# Substitutions in a minibinder against TrkA

The target is the Trk system potassium uptake protein TrkA, and the sequence used may represent a single domain of it. The site consists of a stretch of strand, available for backbone pairing, and the helices and loops around it.

Target sequence: MKSVLLIGLGRFGRHMAGKLNEMNHEVLAIDINAQRVNDVLPVVTSAQIGDSTNENFIASLGVRNFDLCVVAIGDNFQSSLETVALLKDYGAPFVVARANRDVHAKFLLRNGADQVVYPEKEMAIRAAVKYSSDNVFDYIELTGDYSIYEVPIPRAWVGKTLVELSVRTKYHISVMALRHGSHLDPLPRPDHVFQEDETMLILGANKDLTKFILRK

Starting design, a minibinder of 69 residues: SRDKRYFVRPDFLPAFLAERQRIRRLAFGATIRQVGERFAVEKDDGGRGTLEVEPLPAKKVYRVDLRLD

Predicted structure:
């Protein structure tokens, strides 16, 4: 259980408040818009209407006493940056800020955010990979050069073992895990026999993964 | 603004009031005392205020109003 200060109750902030509540965290939710505050009352421990760019308002919150501060202001570049700066000035231990542009993310970090999330970009890339690829169930970028994909077992692999296929040496990818329905096996044995109704999580360089995924 | 309004889930109201008292004592030099059905706020500099708690049954929260002179 953690104490969370959540500033900005647009769609991103509202969904985050709901999840934090599901996780049994204490949440003080803040927005300048009274209706947005009213909308989250069922899913937060406390809420307040206020302007986070006002120094006296931030000072009154006791920001040092929160384990996590979240700046989910998406539509006002200046207000977002001012809020992050004020939170750090008043001793916020950890600030996560939402970005809506690459330059916004850069300046949030420069103004003191400890971490930045950029939901639209992150999900757009994930969706593009997932839905433009015939055989991709999920996608996670680890670095600019390396990714994890969830893909179906190739038809030619069904009935064969991981070890006999020499996947690492032949395809330059690593089979990290296998999924069967809702069950995930994170430690597949070398003698595991692949099934048609399984999917696998594969790790590799983007060029090797693309080459593997596009084969058919 | 010297006036503040909070909305607090009922099961957190005691913890909320205790935390606000501690924070205000540290940040603003103020003490909160119960006086009947209301709470008085006394600042170290002699300023005064009130804290009122009102249930909002339709929203399932308490409305907490802090007024500082």
């Amino acid at each position: 259980m953690k104490s969370v200060l959540l500033i900005g109750l647009g769609r991103f902030g509202r969904h985050m408040a709901g999840k934090l509540n599901e996780m049994n965290h204490e949440v003080l939710a803040i927005d300048i818009n009274a209706q947005r505050v009213n909308d989250v009352l069922p899913v937060v421990t406390s809420a307040q209407i206020g302007d986070s760019t006002n120094e006296n308002f931030i000072a009154s919150l006791g920001v040092r006493n929160f384990d996590l501060c979240v700046v989910a202001i998406g539509d006002n570049f200046q207000s977002s940056l001012e809020t992050v700066a004020l939170l750090k000035d008043y001793g916020a231990p950890f600030v996560v800020a939402r970005a809506n542009r690459d330059v916004h993310a850069k300046f949030l970090l420069r103004n003191g955010a400890d971490q930045v999330v950029y939901p639209e970009k992150e999900m757009a890339i994930r969706a593009a990979v997932k839905y433009s690829s015939d055989n991709v169930f999920d996608y996670i970028e680890l670095t600019g050069d390396y990714s994890i994909y969830e893909v179906p077992i190739p038809r030619a692999w069904v009935g064969k073992t991981l070890v006999e296929l020499s996947v690492r040496t032949k395809y330059h990818i690593s089979v990290m895990a296998l999924r069967h329905g809702s069950h995930l096996d994170p430690l597949p044995r070398p003698d595991h026999v692949f099934q048609e109704d399984e999917t696998m999580l594969i790790l590799g360089a983007n060029k090797d993964l693309t080459k593997f995924i596009l084969r058919k | 603004s010297r006036d503040k309004r909070y909305f607090v889930r009922p099961d957190f109201l005691p913890a909320f009031l205790a935390e606000r008292q501690r924070i205000r004592r540290l940040a603003f030099g103020a003490t909160i005392r119960q006086v009947g059905e209301r709470f008085a706020v006394e600042k170290d500099d002699g300023g005064r205020g009130t804290l009122e708690v009102e249930p909002l049954p339709a929203k399932k929260v308490y409305r907490v109003d802090l007024r500082l002179d």

In the starting model, the binder's first strand pairs with target Thr45 and Ala47, while its first helix reaches from target Glu26 and Ser46 to Ser60 and Asn65. Each step makes one substitution in the current lead, the best design so far, and is judged against it. All structures and effects come from computation, and none has been measured experimentally.

## Step 1: Phe7 to Tyr

Changing Phe7 to Tyr has a negative predicted effect. In the binder's first strand, Phe7 rests against target Leu41 and Ile49 and forms a backbone hydrogen bond with Ala47. The variant cannot be placed confidently on the target, possibly because the added hydroxyl suits this nonpolar patch poorly.

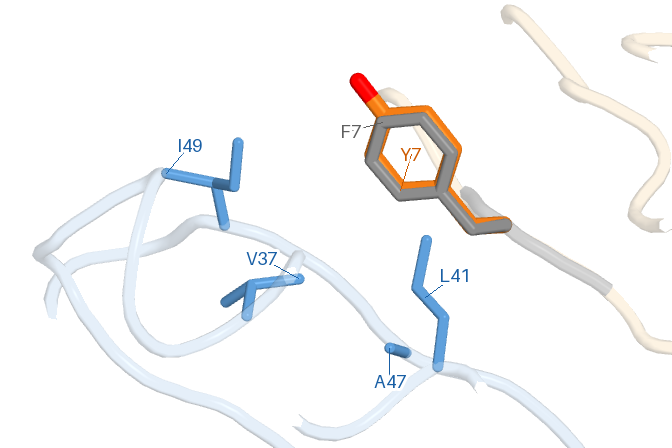
Phe7 to Tyr, with the old side chain in gray, the new one in orange and target Val37, Leu41, Ala47 and Ile49 in blue. Only one of the repeated predictions is pictured each time, with dashes for its possible hydrogen bonds; the text follows the consensus of the predictions, so the two can differ.

## Step 2: Phe7 to Met

For Phe7 to Met, the predicted effect is strongly negative, and no reliable complex emerges. Methionine is hydrophobic but flexible. Taken with the tyrosine result, this suggests that target Leu41 and Ile49 prefer a rigid, wholly nonpolar ring.

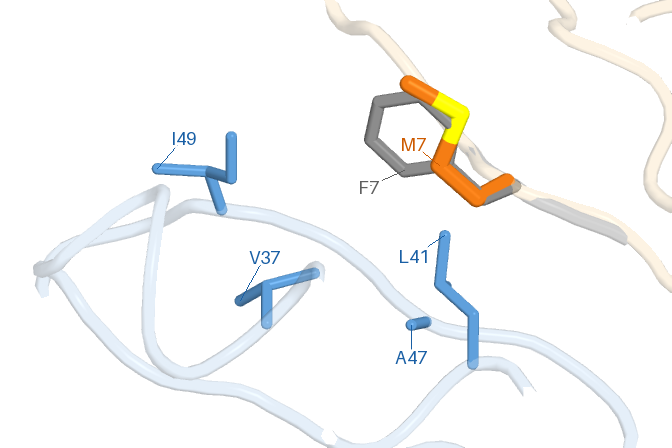
Phe7 to Met, overlaid on the earlier design's pose, with target Val37, Leu41, Ala47 and Ile49.

## Step 3: Val61 to Phe

Val61 to Phe is negative in the prediction. The valine, in the binder's fifth strand, shares target Leu41 with binder Phe7. With a ring here the docking becomes uncertain, perhaps because the space accommodates only a compact side chain.

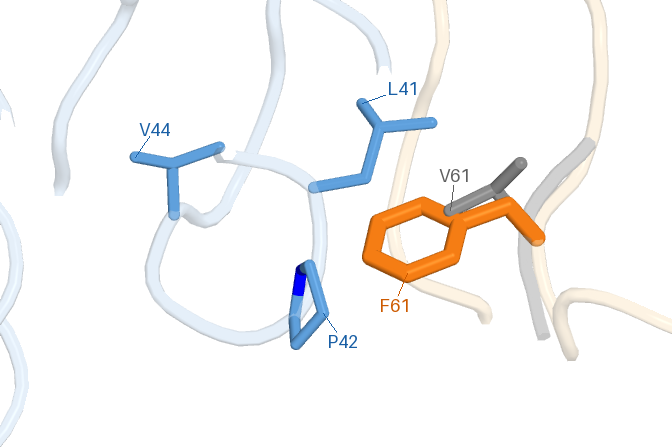
Val61 to Phe beside target Leu41, Pro42 and Val44.

## Step 4: Val8 to Leu

The predicted effect of Val8 to Leu is negative. This first-strand valine only grazes target Thr45 and Ser46, and the variant has no dependable placement. Valine favors strand geometry more than leucine does, which may matter between two residues that pair with the target backbone.

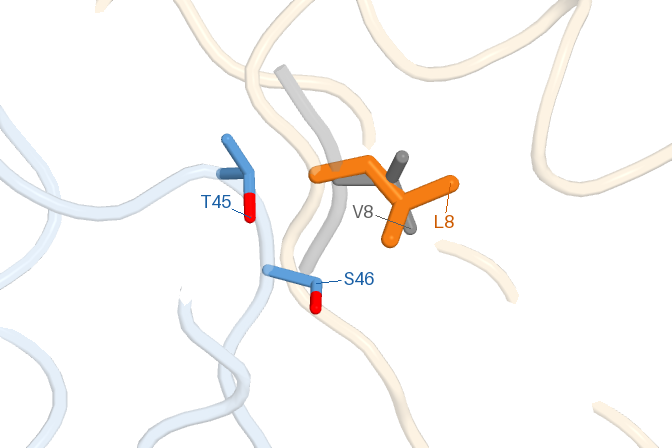
Val8 to Leu near target Thr45 and Ser46.

## Step 5: Glu19 to His

Glu19 to His, in the binder's first helix, gives a negative predicted effect. The glutamate has no consistent target partner and the variant's position is unresolved, so contacts do not explain the result.

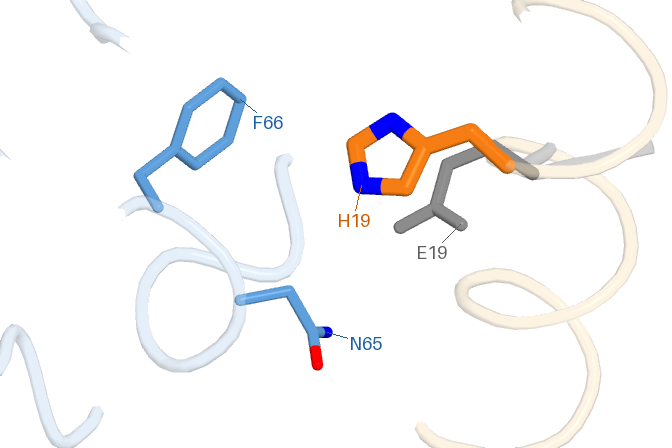
Glu19 to His with target Asn65 and Phe66.

## Step 6: Phe16 to Trp

With Phe16 to Trp, the prediction is negative. Phe16 extends from the first helix onto target Ser46, whereas the variant yields no trustworthy arrangement. The larger indole may fit poorly over this small residue.

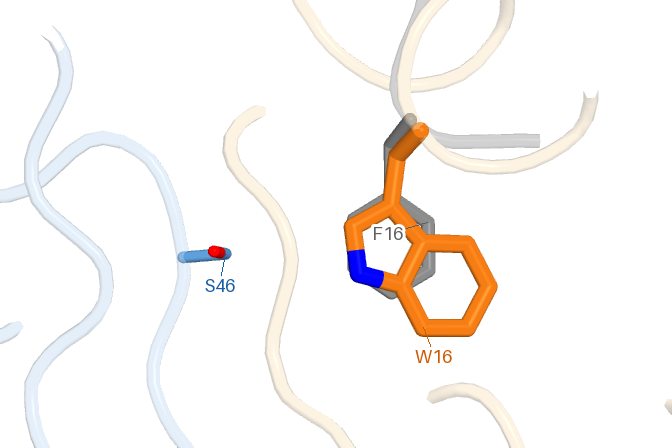
Phe16 to Trp next to target Ser46.

## Step 7: Val8 to Asn

Val8 to Asn carries a negative predicted effect. Valine's light contact with target Thr45 and Ser46 gives way to an uncertain complex. Like leucine, asparagine lacks branching at the beta carbon, so both results are consistent with valine supporting the strand.

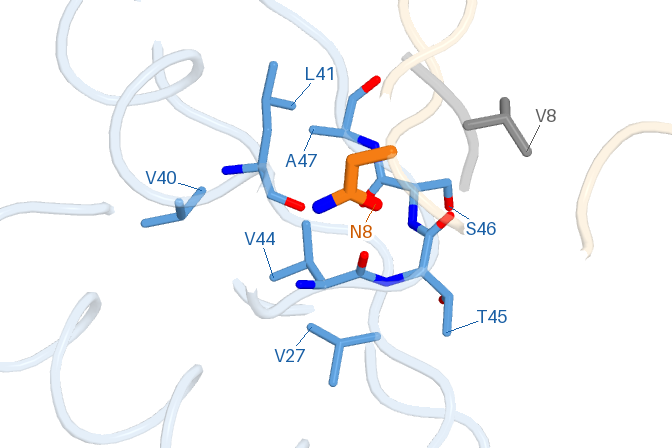
Val8 to Asn, superimposed on the earlier design's pose, with target residues including Thr45, Ser46 and Ala47.

## Step 8: Leu26 to Glu

Leu26 to Glu has a positive predicted effect, and the variant becomes the current lead. Neither side chain at this first-helix position touches the target consistently at this stage, so direct contacts do not account for the gain. Glutamate may simply suit an exposed position better.

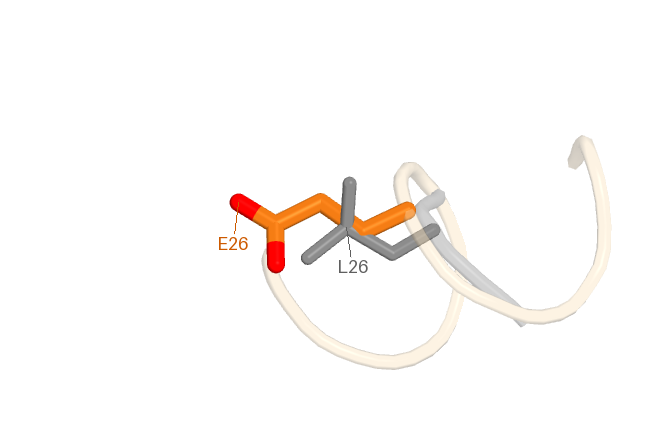
Leu26 to Glu, with no target residue close enough to be drawn.

## Step 9: Lys59 to Ala

The predicted effect of Lys59 to Ala is strongly negative. This binder loop residue lies against target Leu41, and the shortened variant cannot be docked with confidence. Alanine plausibly lacks the reach of lysine's long aliphatic stem, although the lost charge or a change in the loop could also matter.

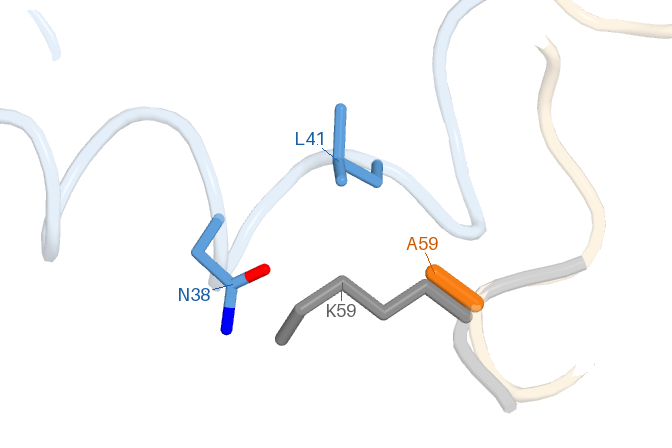
Lys59 to Ala near target Asn38 and Leu41.

## Step 10: Arg20 to Tyr

Arg20 to Tyr produces a large negative predicted effect. From the first helix, arginine donates hydrogen bonds to the backbone of target Ser60 and Leu61. Tyrosine probably cannot reproduce the geometry of that flexible arm with its several donors, and the binding mode becomes unclear.

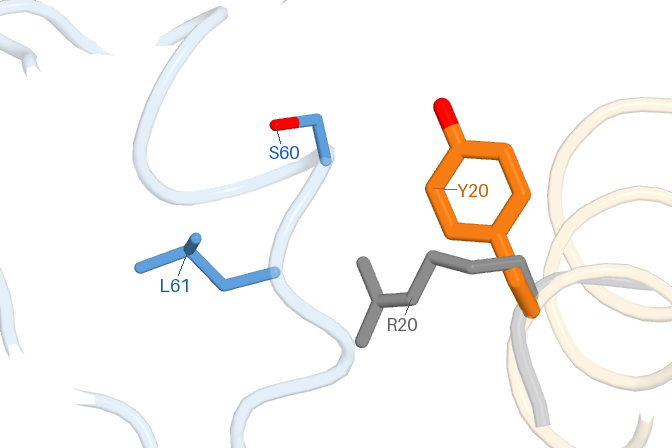
Arg20 to Tyr, laid over the earlier design's pose, with target Ser60 and Leu61.

## Step 11: Ile23 to Gln

For Ile23 to Gln, the prediction is sharply negative. The first-helix isoleucine covers target Gly62, while the variant finds no well-defined position. Glycine leaves its backbone open to close packing, which a nonpolar side chain likely provides better than an amide.

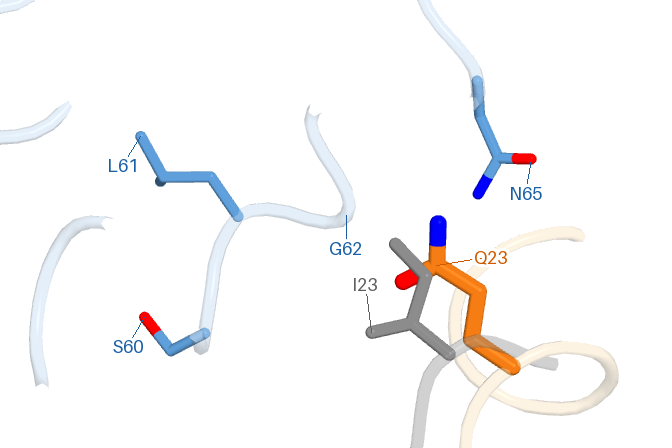
Ile23 to Gln with target Ser60, Leu61, Gly62 and Asn65.

## Step 12: Lys4 to Thr

Lys4 to Thr is about neutral in the prediction and is not kept. The first-strand lysine brushes target Gln48 and Ser60. Threonine sits more firmly against Gln48, but binder Lys59 loses its contact with target Leu41, and the two changes may offset each other.

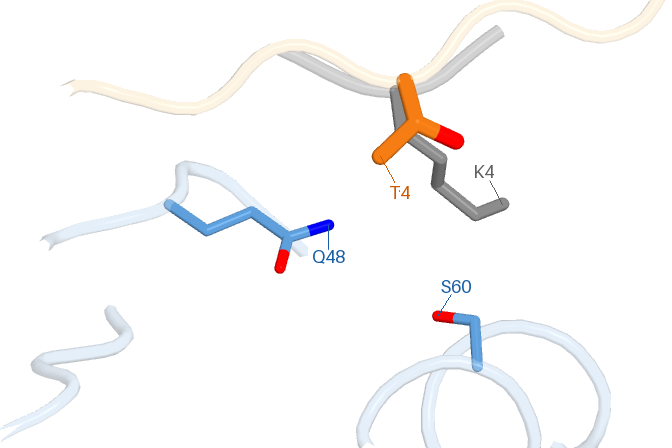
Lys4 to Thr beside target Gln48 and Ser60.

## Step 13: Arg5 to Tyr

Arg5 to Tyr has a negligible predicted effect, so the current lead stands. Either residue at this first-strand position only skims target Ala47, Gln48 and Ile49. Binder Tyr6 gains a contact with target Leu28, without evident benefit.

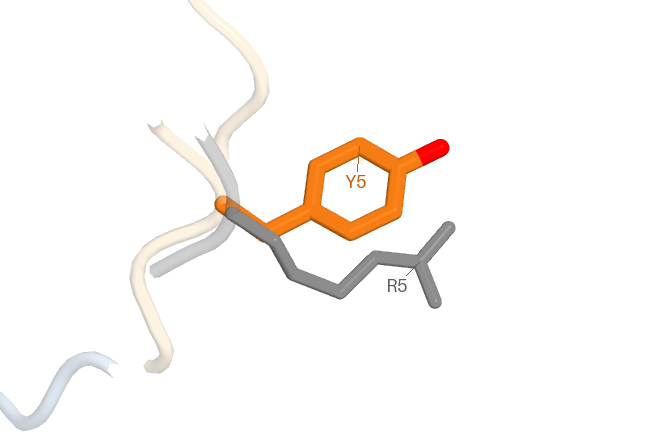
Arg5 to Tyr, with no target residue near enough to appear.

## Step 14: Arg24 to Phe

The predicted effect of Arg24 to Phe is positive, and it joins Glu26 in the current lead. The first-helix arginine has marginal contact with target Ser60, and phenylalanine has no steady partner. Elsewhere, binder Ile23 gains contact with target Ser60, while binder Lys59 leaves target Leu41. The benefit may be indirect, arising from how the helix sits.

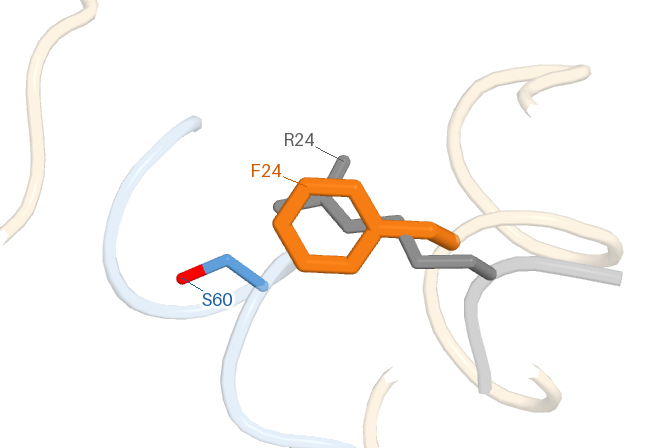
Arg24 to Phe near target Ser60.

## Step 15: Arg9 to Asn

Arg9 to Asn is strongly negative in the prediction. In the loop after the first strand, arginine lies along target Thr45 and shares a backbone hydrogen bond with it. The variant gives no reliable complex. Asparagine could in principle make the same backbone bond, which points to a role for the long side chain.

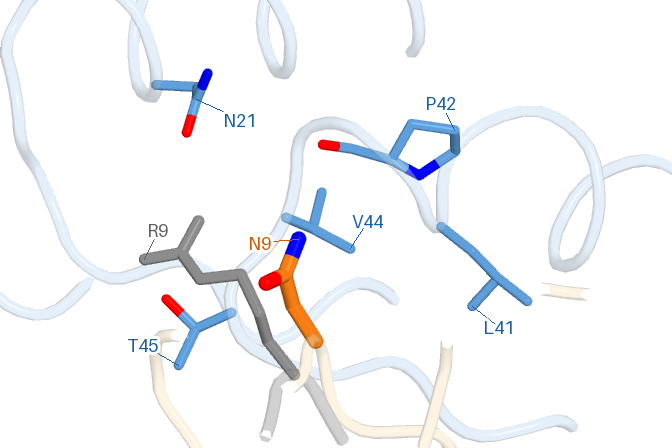
Arg9 to Asn with target Asn21, Leu41, Pro42, Val44 and Thr45.

## Step 16: Lys4 to Phe

Lys4 to Phe has a strongly positive predicted effect and is carried forward. Lysine by now rests on target Ser60, as does its replacement. The new contacts arise elsewhere: binder Arg2, Phe24 and Ala27 meet target Asn56, Ser60 and Ala59, respectively. A broad ring may seat the binder's strand and helix together against this target helix in a way that lysine and threonine do not.

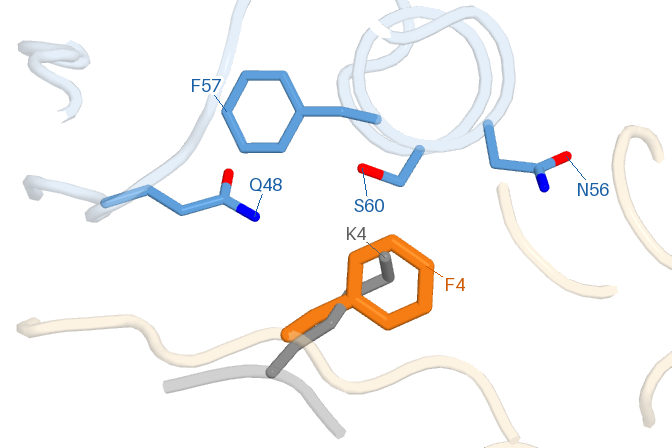
Lys4 to Phe with target Gln48, Asn56, Phe57 and Ser60.

## Step 17: Arg2 to Met

Arg2 to Met leaves the prediction essentially unchanged, and arginine stays. Both first-strand side chains lie against target Asn56, but only arginine forms a hydrogen bond with it. That bond therefore appears to add little.

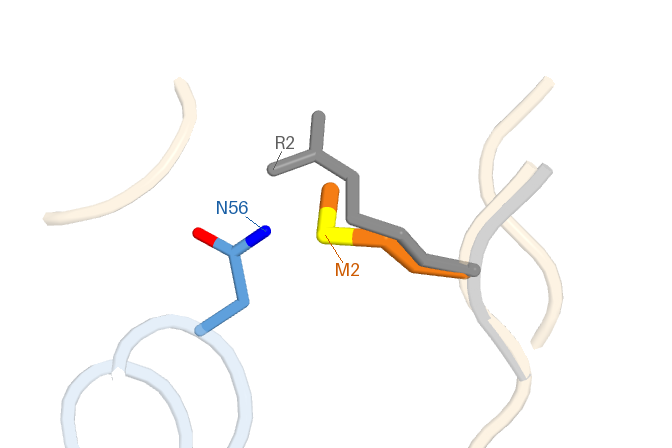
Arg2 to Met next to target Asn56.

## The final design

The top-ranked design combines Leu26 to Glu, Arg24 to Phe and Lys4 to Phe: SRDFRYFVRPDFLPAFLAERQRIFREAFGATIRQVGERFAVEKDDGGRGTLEVEPLPAKKVYRVDLRLD

Their joint predicted effect relative to the start is strongly positive, and the interface is modelled with confidence. Binder Glu26 now forms a salt bridge with target Arg64, a contact not established when that substitution enters the series.

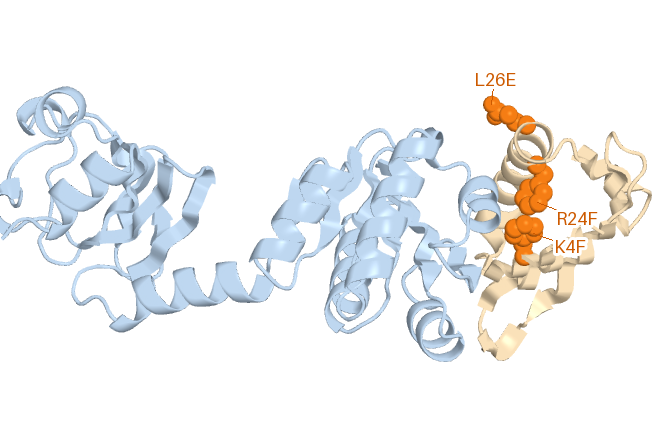
The final complex, with the target in pale blue, the binder in pale orange and side chains that differ from the start as orange spheres.

## What the predictions favor against TrkA

The predictions favor a binder that pairs with target Ala47 and Thr45 through the backbone of positions 7 and 9. Position 7 does best with a nonpolar ring against target Val37, Leu41 and Ile49, position 8 with beta-branched valine, and position 9 with the long arginine. On the binder, compact Val61 and extended Lys59 also cover target Leu41, while Phe12 and Phe16 cover target Thr45 and Ser46.

Around target Ser60, the models favor hydrophobic packing from binder Phe4, Ile23, Phe24 and Phe28. Polar contacts complete this patch, with binder Arg20 donating to the backbone of target Leu61 and acidic Glu26 facing target Arg64. Binder positions 2 and 5 each tolerate the one replacement tried.

The predictions argue against a hydroxyl or a flexible chain at binder position 7, leucine or asparagine at 8, added bulk at 16 or 61, and shorter side chains at 9 or 59. They also disfavor histidine at 19, tyrosine at 20 and a polar amide at 23.